User: The target is a bacterial rhodanese domain-containing protein.

Target sequence: MKNSIRALLSIAIAAVAVSACNQQSLVSPHPAITNISVADAYKLYNENLTNMSFIVLDVRKPDEFSGGHITGAVNLNYQDPLFQQNAAALDKSKVYLVYCKAGTRSAKASEAMANMGFKKIYNMTGGFDSWSASGYPSEK

Starting minibinder: MTIQEKRAKRYFNNLVETKFKLNHLEIDILLQKKNPGSEEIKEKIEKTIKELEELEKIQIELIKELKQ

Every structure and outcome here is predicted, and none is measured.

If we make K21→T/L30→E in the binder's first helix, do we lose predicted affinity?

Advisor: The starting design has no reliable pose, so neither residue has a known partner. Yes, predicted affinity falls. The variant also lacks a reliable pose, leaving no contacts to explain why.

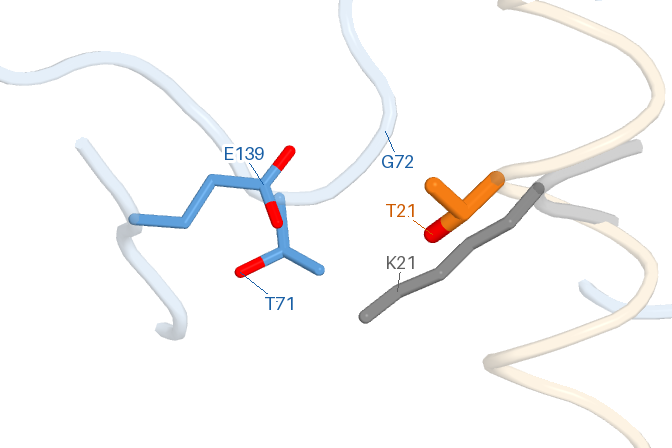
K21→T near target T71, G72 and E139, with the old side chain gray, the new one orange and target residues blue. Each close-up shows one of several predicted models, with close polar atoms joined by dashes; the discussion ignores those that don't recur across predictions.

User: Does V16→L, in the same unplaced helix, leave predicted binding better or worse than the parent's?

Advisor: Worse. The model still cannot place the binder, so the cause is unclear. The starting design remains the parent.

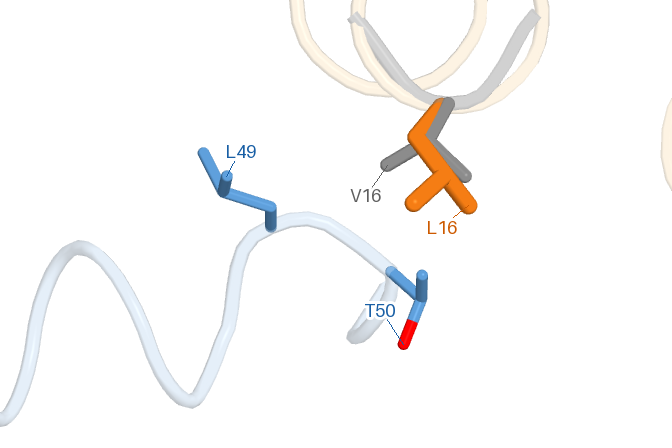
V16→L near target L49 and T50.

User: Does N23→Q/Q59→R, one mutation in each helix, enhance predicted affinity over the parent?

Advisor: Yes, greatly, and a defined pose appears. Q23 hydrogen-bonds to the backbone of target M52 and F54 and lies against M52 and I55, while R59 finds no lasting partner. Glutamine's extra methylene may let the amide reach that backbone, though neither mutation is tried alone. This becomes the parent.

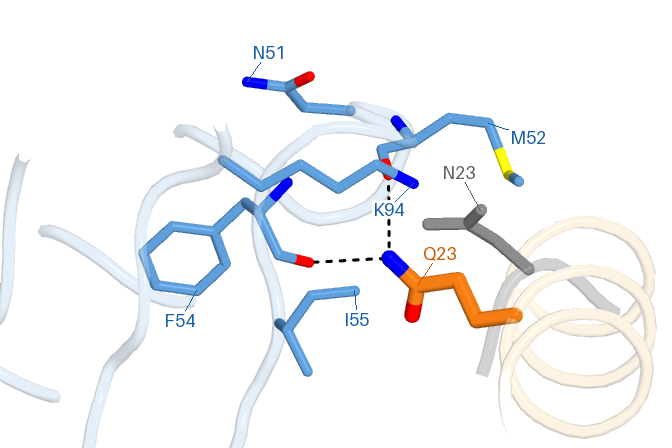
N23→Q with target N51, M52, F54, I55 and K94.

User: Binder L22 rests on target M52. Should L22→M be considered a downgrade?

Advisor: No, a large predicted upgrade, and it carries forward. M22 touches the same loop residue, perhaps fitting better because it is unbranched and flexible. Binder K19 trades a backbone hydrogen bond to target L49 for one to N48. Binder K34 gains contact with target A89, and binder L15 leaves target T50.

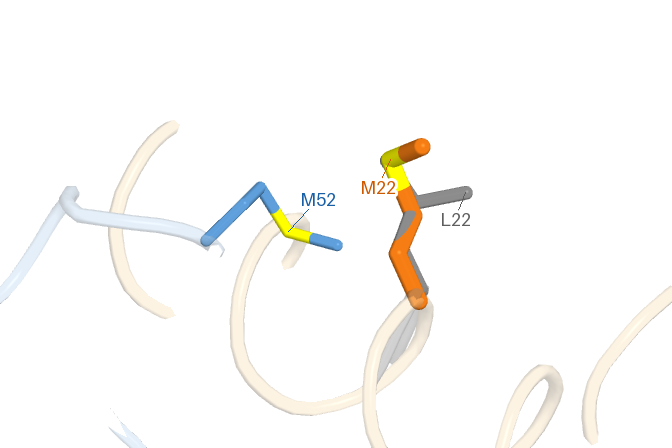
L22→M beside target M52.

User: Binder F20 contacts target Y45, T71 and G72, and binder E26 forms a salt bridge with target K94. Do we lose affinity with F20→V/E26→Q?

Advisor: Yes, predicted affinity falls sharply. V20 reaches only G72, and Q26 makes a hydrogen bond in place of the salt bridge. Binder K19 and H24 also lose contacts. Both the missing ring and the missing charge may matter.

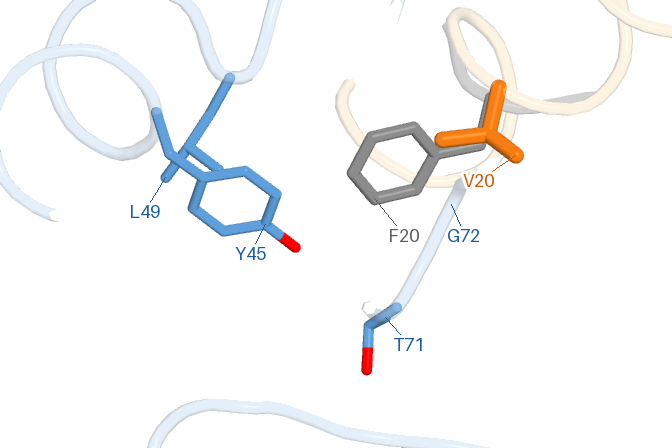
F20→V with target Y45, L49, T71 and G72.

User: Binder K19 lies along target L49 to M52 and hydrogen-bonds to the N48 and F54 backbone. Is K19→V/F20→I, which also replaces that ring, better or worse than the parent?

Advisor: Worse, in the prediction. The pose shifts, with V19 touching just T50 and M52, and I20 just G72. Binder Q23 and H24 gain backbone hydrogen bonds, but these apparently cannot make up for lysine's amine and the ring's breadth.

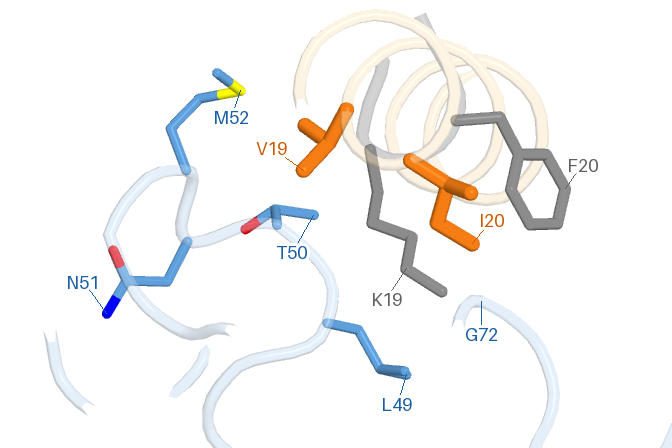
K19→V/F20→I with target L49 to M52 and G72, the parent overlaid on the new pose.

User: Binder V16 touches target L49, F20 covers the T71 loop, and Q23 holds the M52 and F54 backbone. Does V16→A/F20→H/Q23→R enhance affinity?

Advisor: No, predicted affinity is greatly diminished, and no reliable pose remains. The mutations alter hydrophobic packing and hydrogen bonding together, so the blame cannot be assigned.

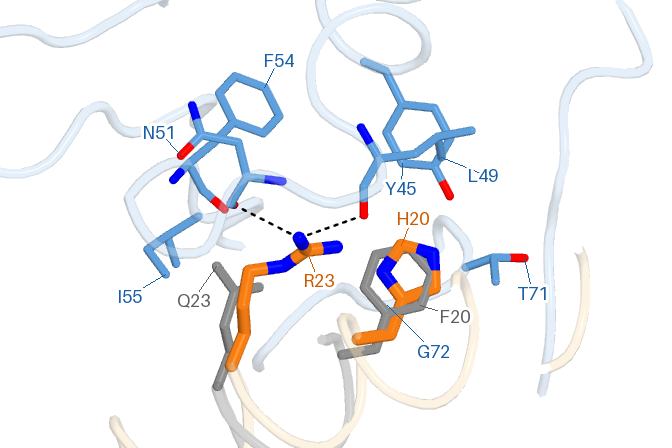
Q23→R and F20→H with target Y45, L49, F54, I55, T71 and G72.

User: Is Q23→R/L31→T a downgrade? Besides that glutamine, it replaces a leucine lying against target L76 and N86.

Advisor: Yes, a large predicted downgrade, with the binder unplaced. Arginine may be too bulky for glutamine's site, and threonine too small and polar to cover L76, but neither is isolated.

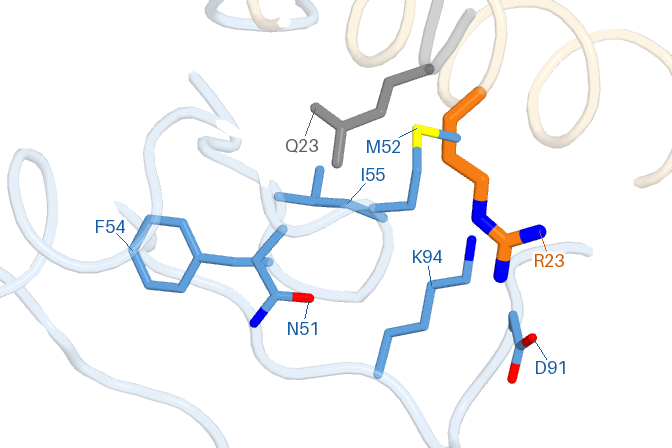
Q23→R overlaid on the parent's pose, with target M52, F54, I55 and K94.

User: If we make only V16→A, at the contact with target L49, do we lose affinity?

Advisor: Yes, predicted affinity falls. A16 still touches L49, though a methyl group probably covers it less well. Binder K34 also loses contact with target A89.

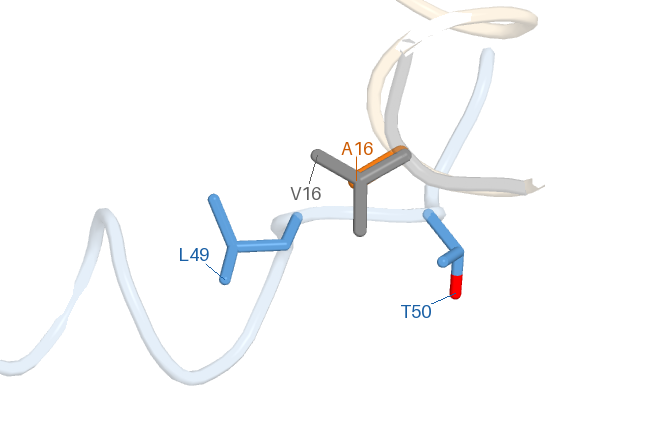
V16→A with target L49 and T50.

User: Tell me whether K19→W, replacing the lysine along the target's L49 loop, leaves binding better or worse.

Advisor: Far worse, as modelled, with no dependable pose. A bulky, rigid indole probably cannot follow the loop or reproduce the amine's hydrogen bonds to backbone carbonyls.

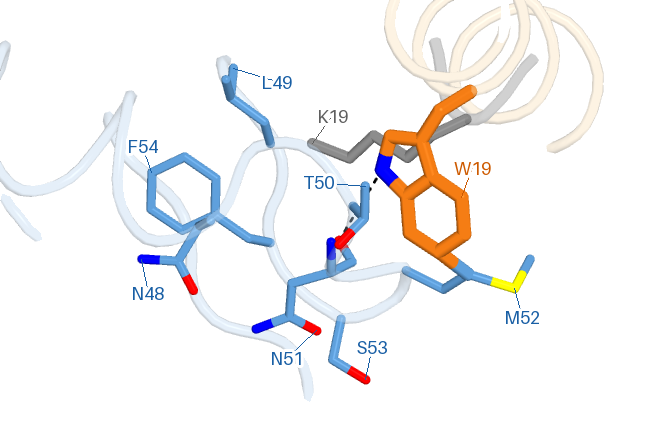
K19→W with target N48 to F54.

User: Binder L30 and K34 both touch target A89, while E61, in the second helix, has no stable partner. Does L30→Q/K34→A/E61→I enhance affinity?

Advisor: Yes, predicted affinity is enhanced, and this becomes the parent. Q30 lies against target L90, the A34 backbone hydrogen-bonds to target Q85, and binder N35 gains a hydrogen bond to target N86. I61 makes no lasting contact. The helix end may sit closer with a small residue at 34, but the credit belongs to the set.

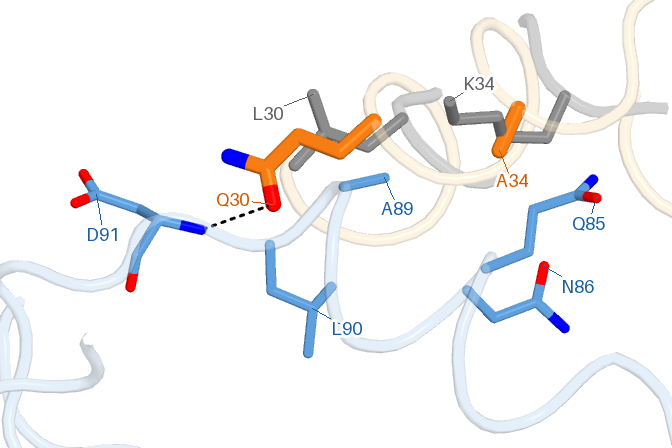
K34→A and L30→Q with target Q85, N86, A89 and L90.

User: Binder K19 now bonds to the backbone of target N48, N51 and F54, and Q23 to that of M52 and F54. Should K19→E/Q23→E be considered a downgrade?

Advisor: Yes, a large one in the prediction, and the pose is lost. Carboxylates cannot donate hydrogen bonds, so they are probably poor partners for the target's backbone carbonyls.

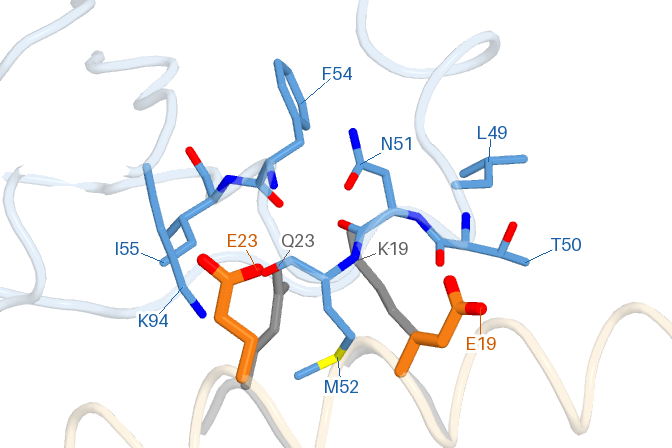
K19→E/Q23→E overlaid on the parent's pose, with target L49 to M52, F54 and I55.

User: Binder L15 has no consistent target contact. If we make L15→H, do we lose affinity?

Advisor: No, predicted affinity is kept at about the same level. H15 reaches target T50, and binder K19 swaps its bond to target F54 for one to L49. The added contact seems peripheral, and the parent stays.

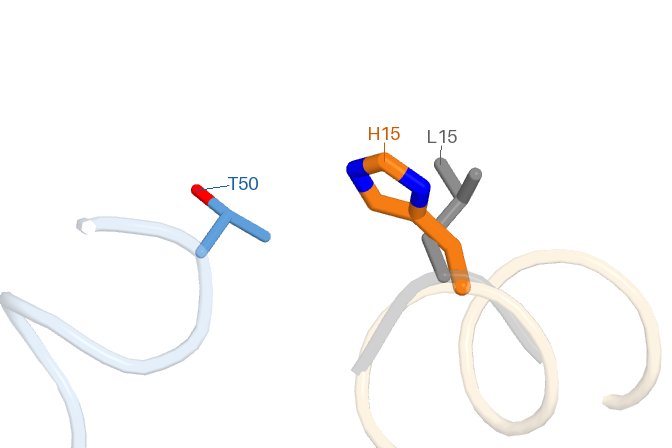
L15→H beside target T50.

User: Is L15→F, at that same position, better or worse than the parent?

Advisor: Neither; predicted binding looks about equal, so the parent stays. F15 also reaches target T50, with the same swap at binder K19. Polar or nonpolar, a ring here appears to add little.

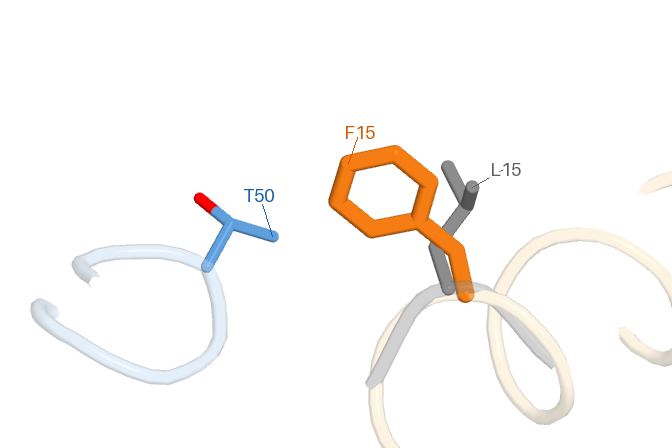
L15→F beside target T50.

User: Does K19→S/L31→K/A34→G enhance affinity? These residues meet the target's L49 loop, L76 and N86, and Q85, respectively.

Advisor: No, predicted affinity is much diminished, and the model cannot place the binder. Serine lacks lysine's reach, K31 brings charge to a nonpolar contact, and glycine tends to weaken helices. Any of these could contribute.

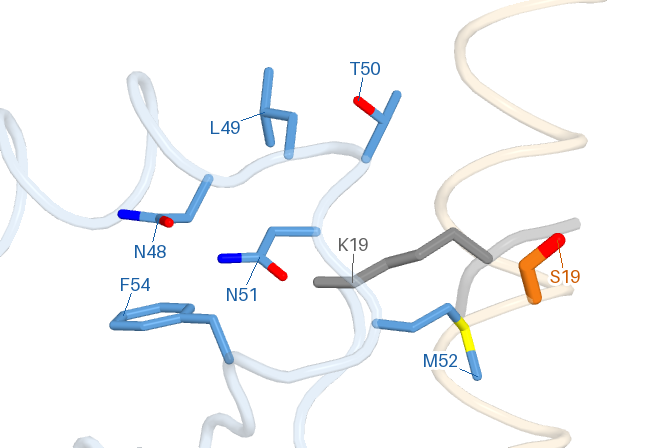
K19→S overlaid on the parent's pose, with target N48 to M52 and F54.

User: Binder F20 currently rests on target T71 and G72. Is F20→L a downgrade?

Advisor: Yes, a predicted downgrade. L20 keeps only G72, as valine and isoleucine do, and binder K19 loses its bond to target F54. This lone mutation suggests that the flat ring spans the loop better than an aliphatic group.

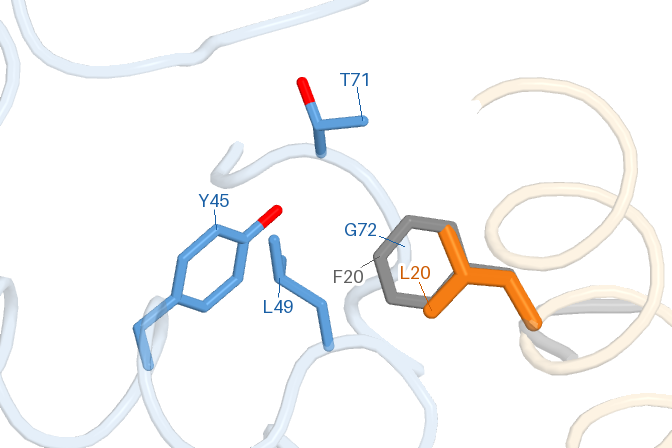
F20→L with target Y45, L49, T71 and G72.

User: Binder V16 touches target L49, and I27 sits against target I55, V74 and L90. Do we lose affinity with V16→F/I27→L?

Advisor: Yes, predicted affinity falls steeply. F16 adds T50, but binder F12 loses L49 and T50, and K19 loses its bond to N48. L27 no longer reaches I55. The new ring may crowd out F12, and leucine's branching may suit the hydrophobic patch less well.

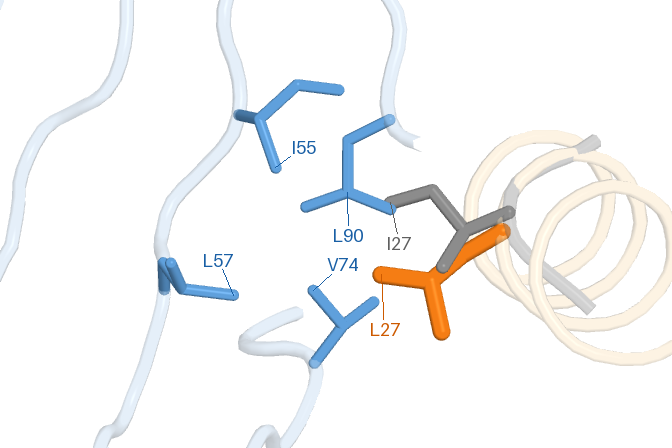
I27→L with target I55, L57, V74 and L90.

User: Binder E26 pairs with target K94, and Q30 touches target L90. Does E26→K/Q30→K leave binding better or worse?

Advisor: Far worse, by prediction. The salt bridge disappears, K26 lies against target M52, and K30 against target A89. Repulsion from K94 is a plausible cause, although the mutations are not separated.

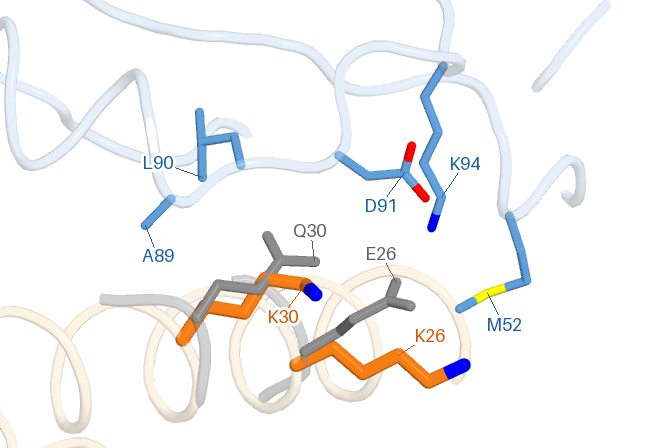
E26→K/Q30→K with target M52, A89, L90, D91 and K94.

User: Which design is best overall, and what does this target want?

Advisor: The best carries L22→M/N23→Q/L30→Q/K34→A/Q59→R/E61→I. It has a confident modelled interface and is predicted to bind far better than the start.

Final sequence: MTIQEKRAKRYFNNLVETKFKMQHLEIDIQLQKANPGSEEIKEKIEKTIKELEELEKIRIILIKELKQ

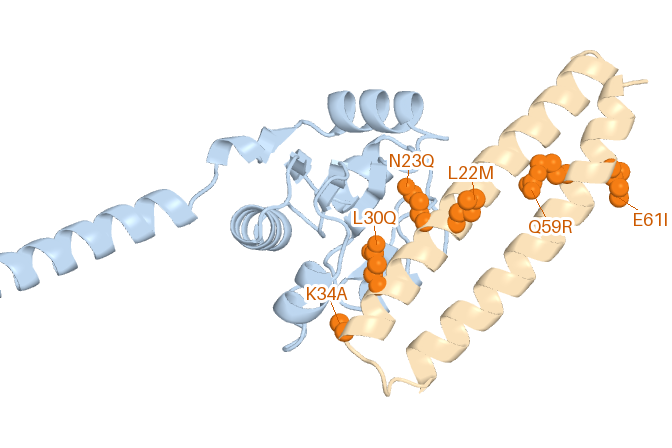
The final complex, with the target pale blue, the binder pale orange and mutated side chains as orange spheres.

The predictions favor a binder whose first helix offers long hydrogen-bond donors, K19 and Q23, to the target backbone between N48 and F54. Binder H24 adds bonds to the backbone of target G72 and A73.

Around these, they favor well-fitted nonpolar side chains on the binder: F12 and V16 on target L49, aromatic F20 on T71 and G72, flexible M22 on M52, I27 on I55, V74 and L90, and L31 on L76. They also favor acidic E26 opposite target K94, and the set containing Q30 and small A34 near the target's Q85 helix. Binder position 15 tolerates either ring tried.

They disfavor tryptophan at binder position 19, alanine at 16 and aliphatic replacements for F20. On evidence from combined mutations only, they also argue against short or acidic residues at 19, charge at 23, polar residues at 31 and loss of the acid at 26.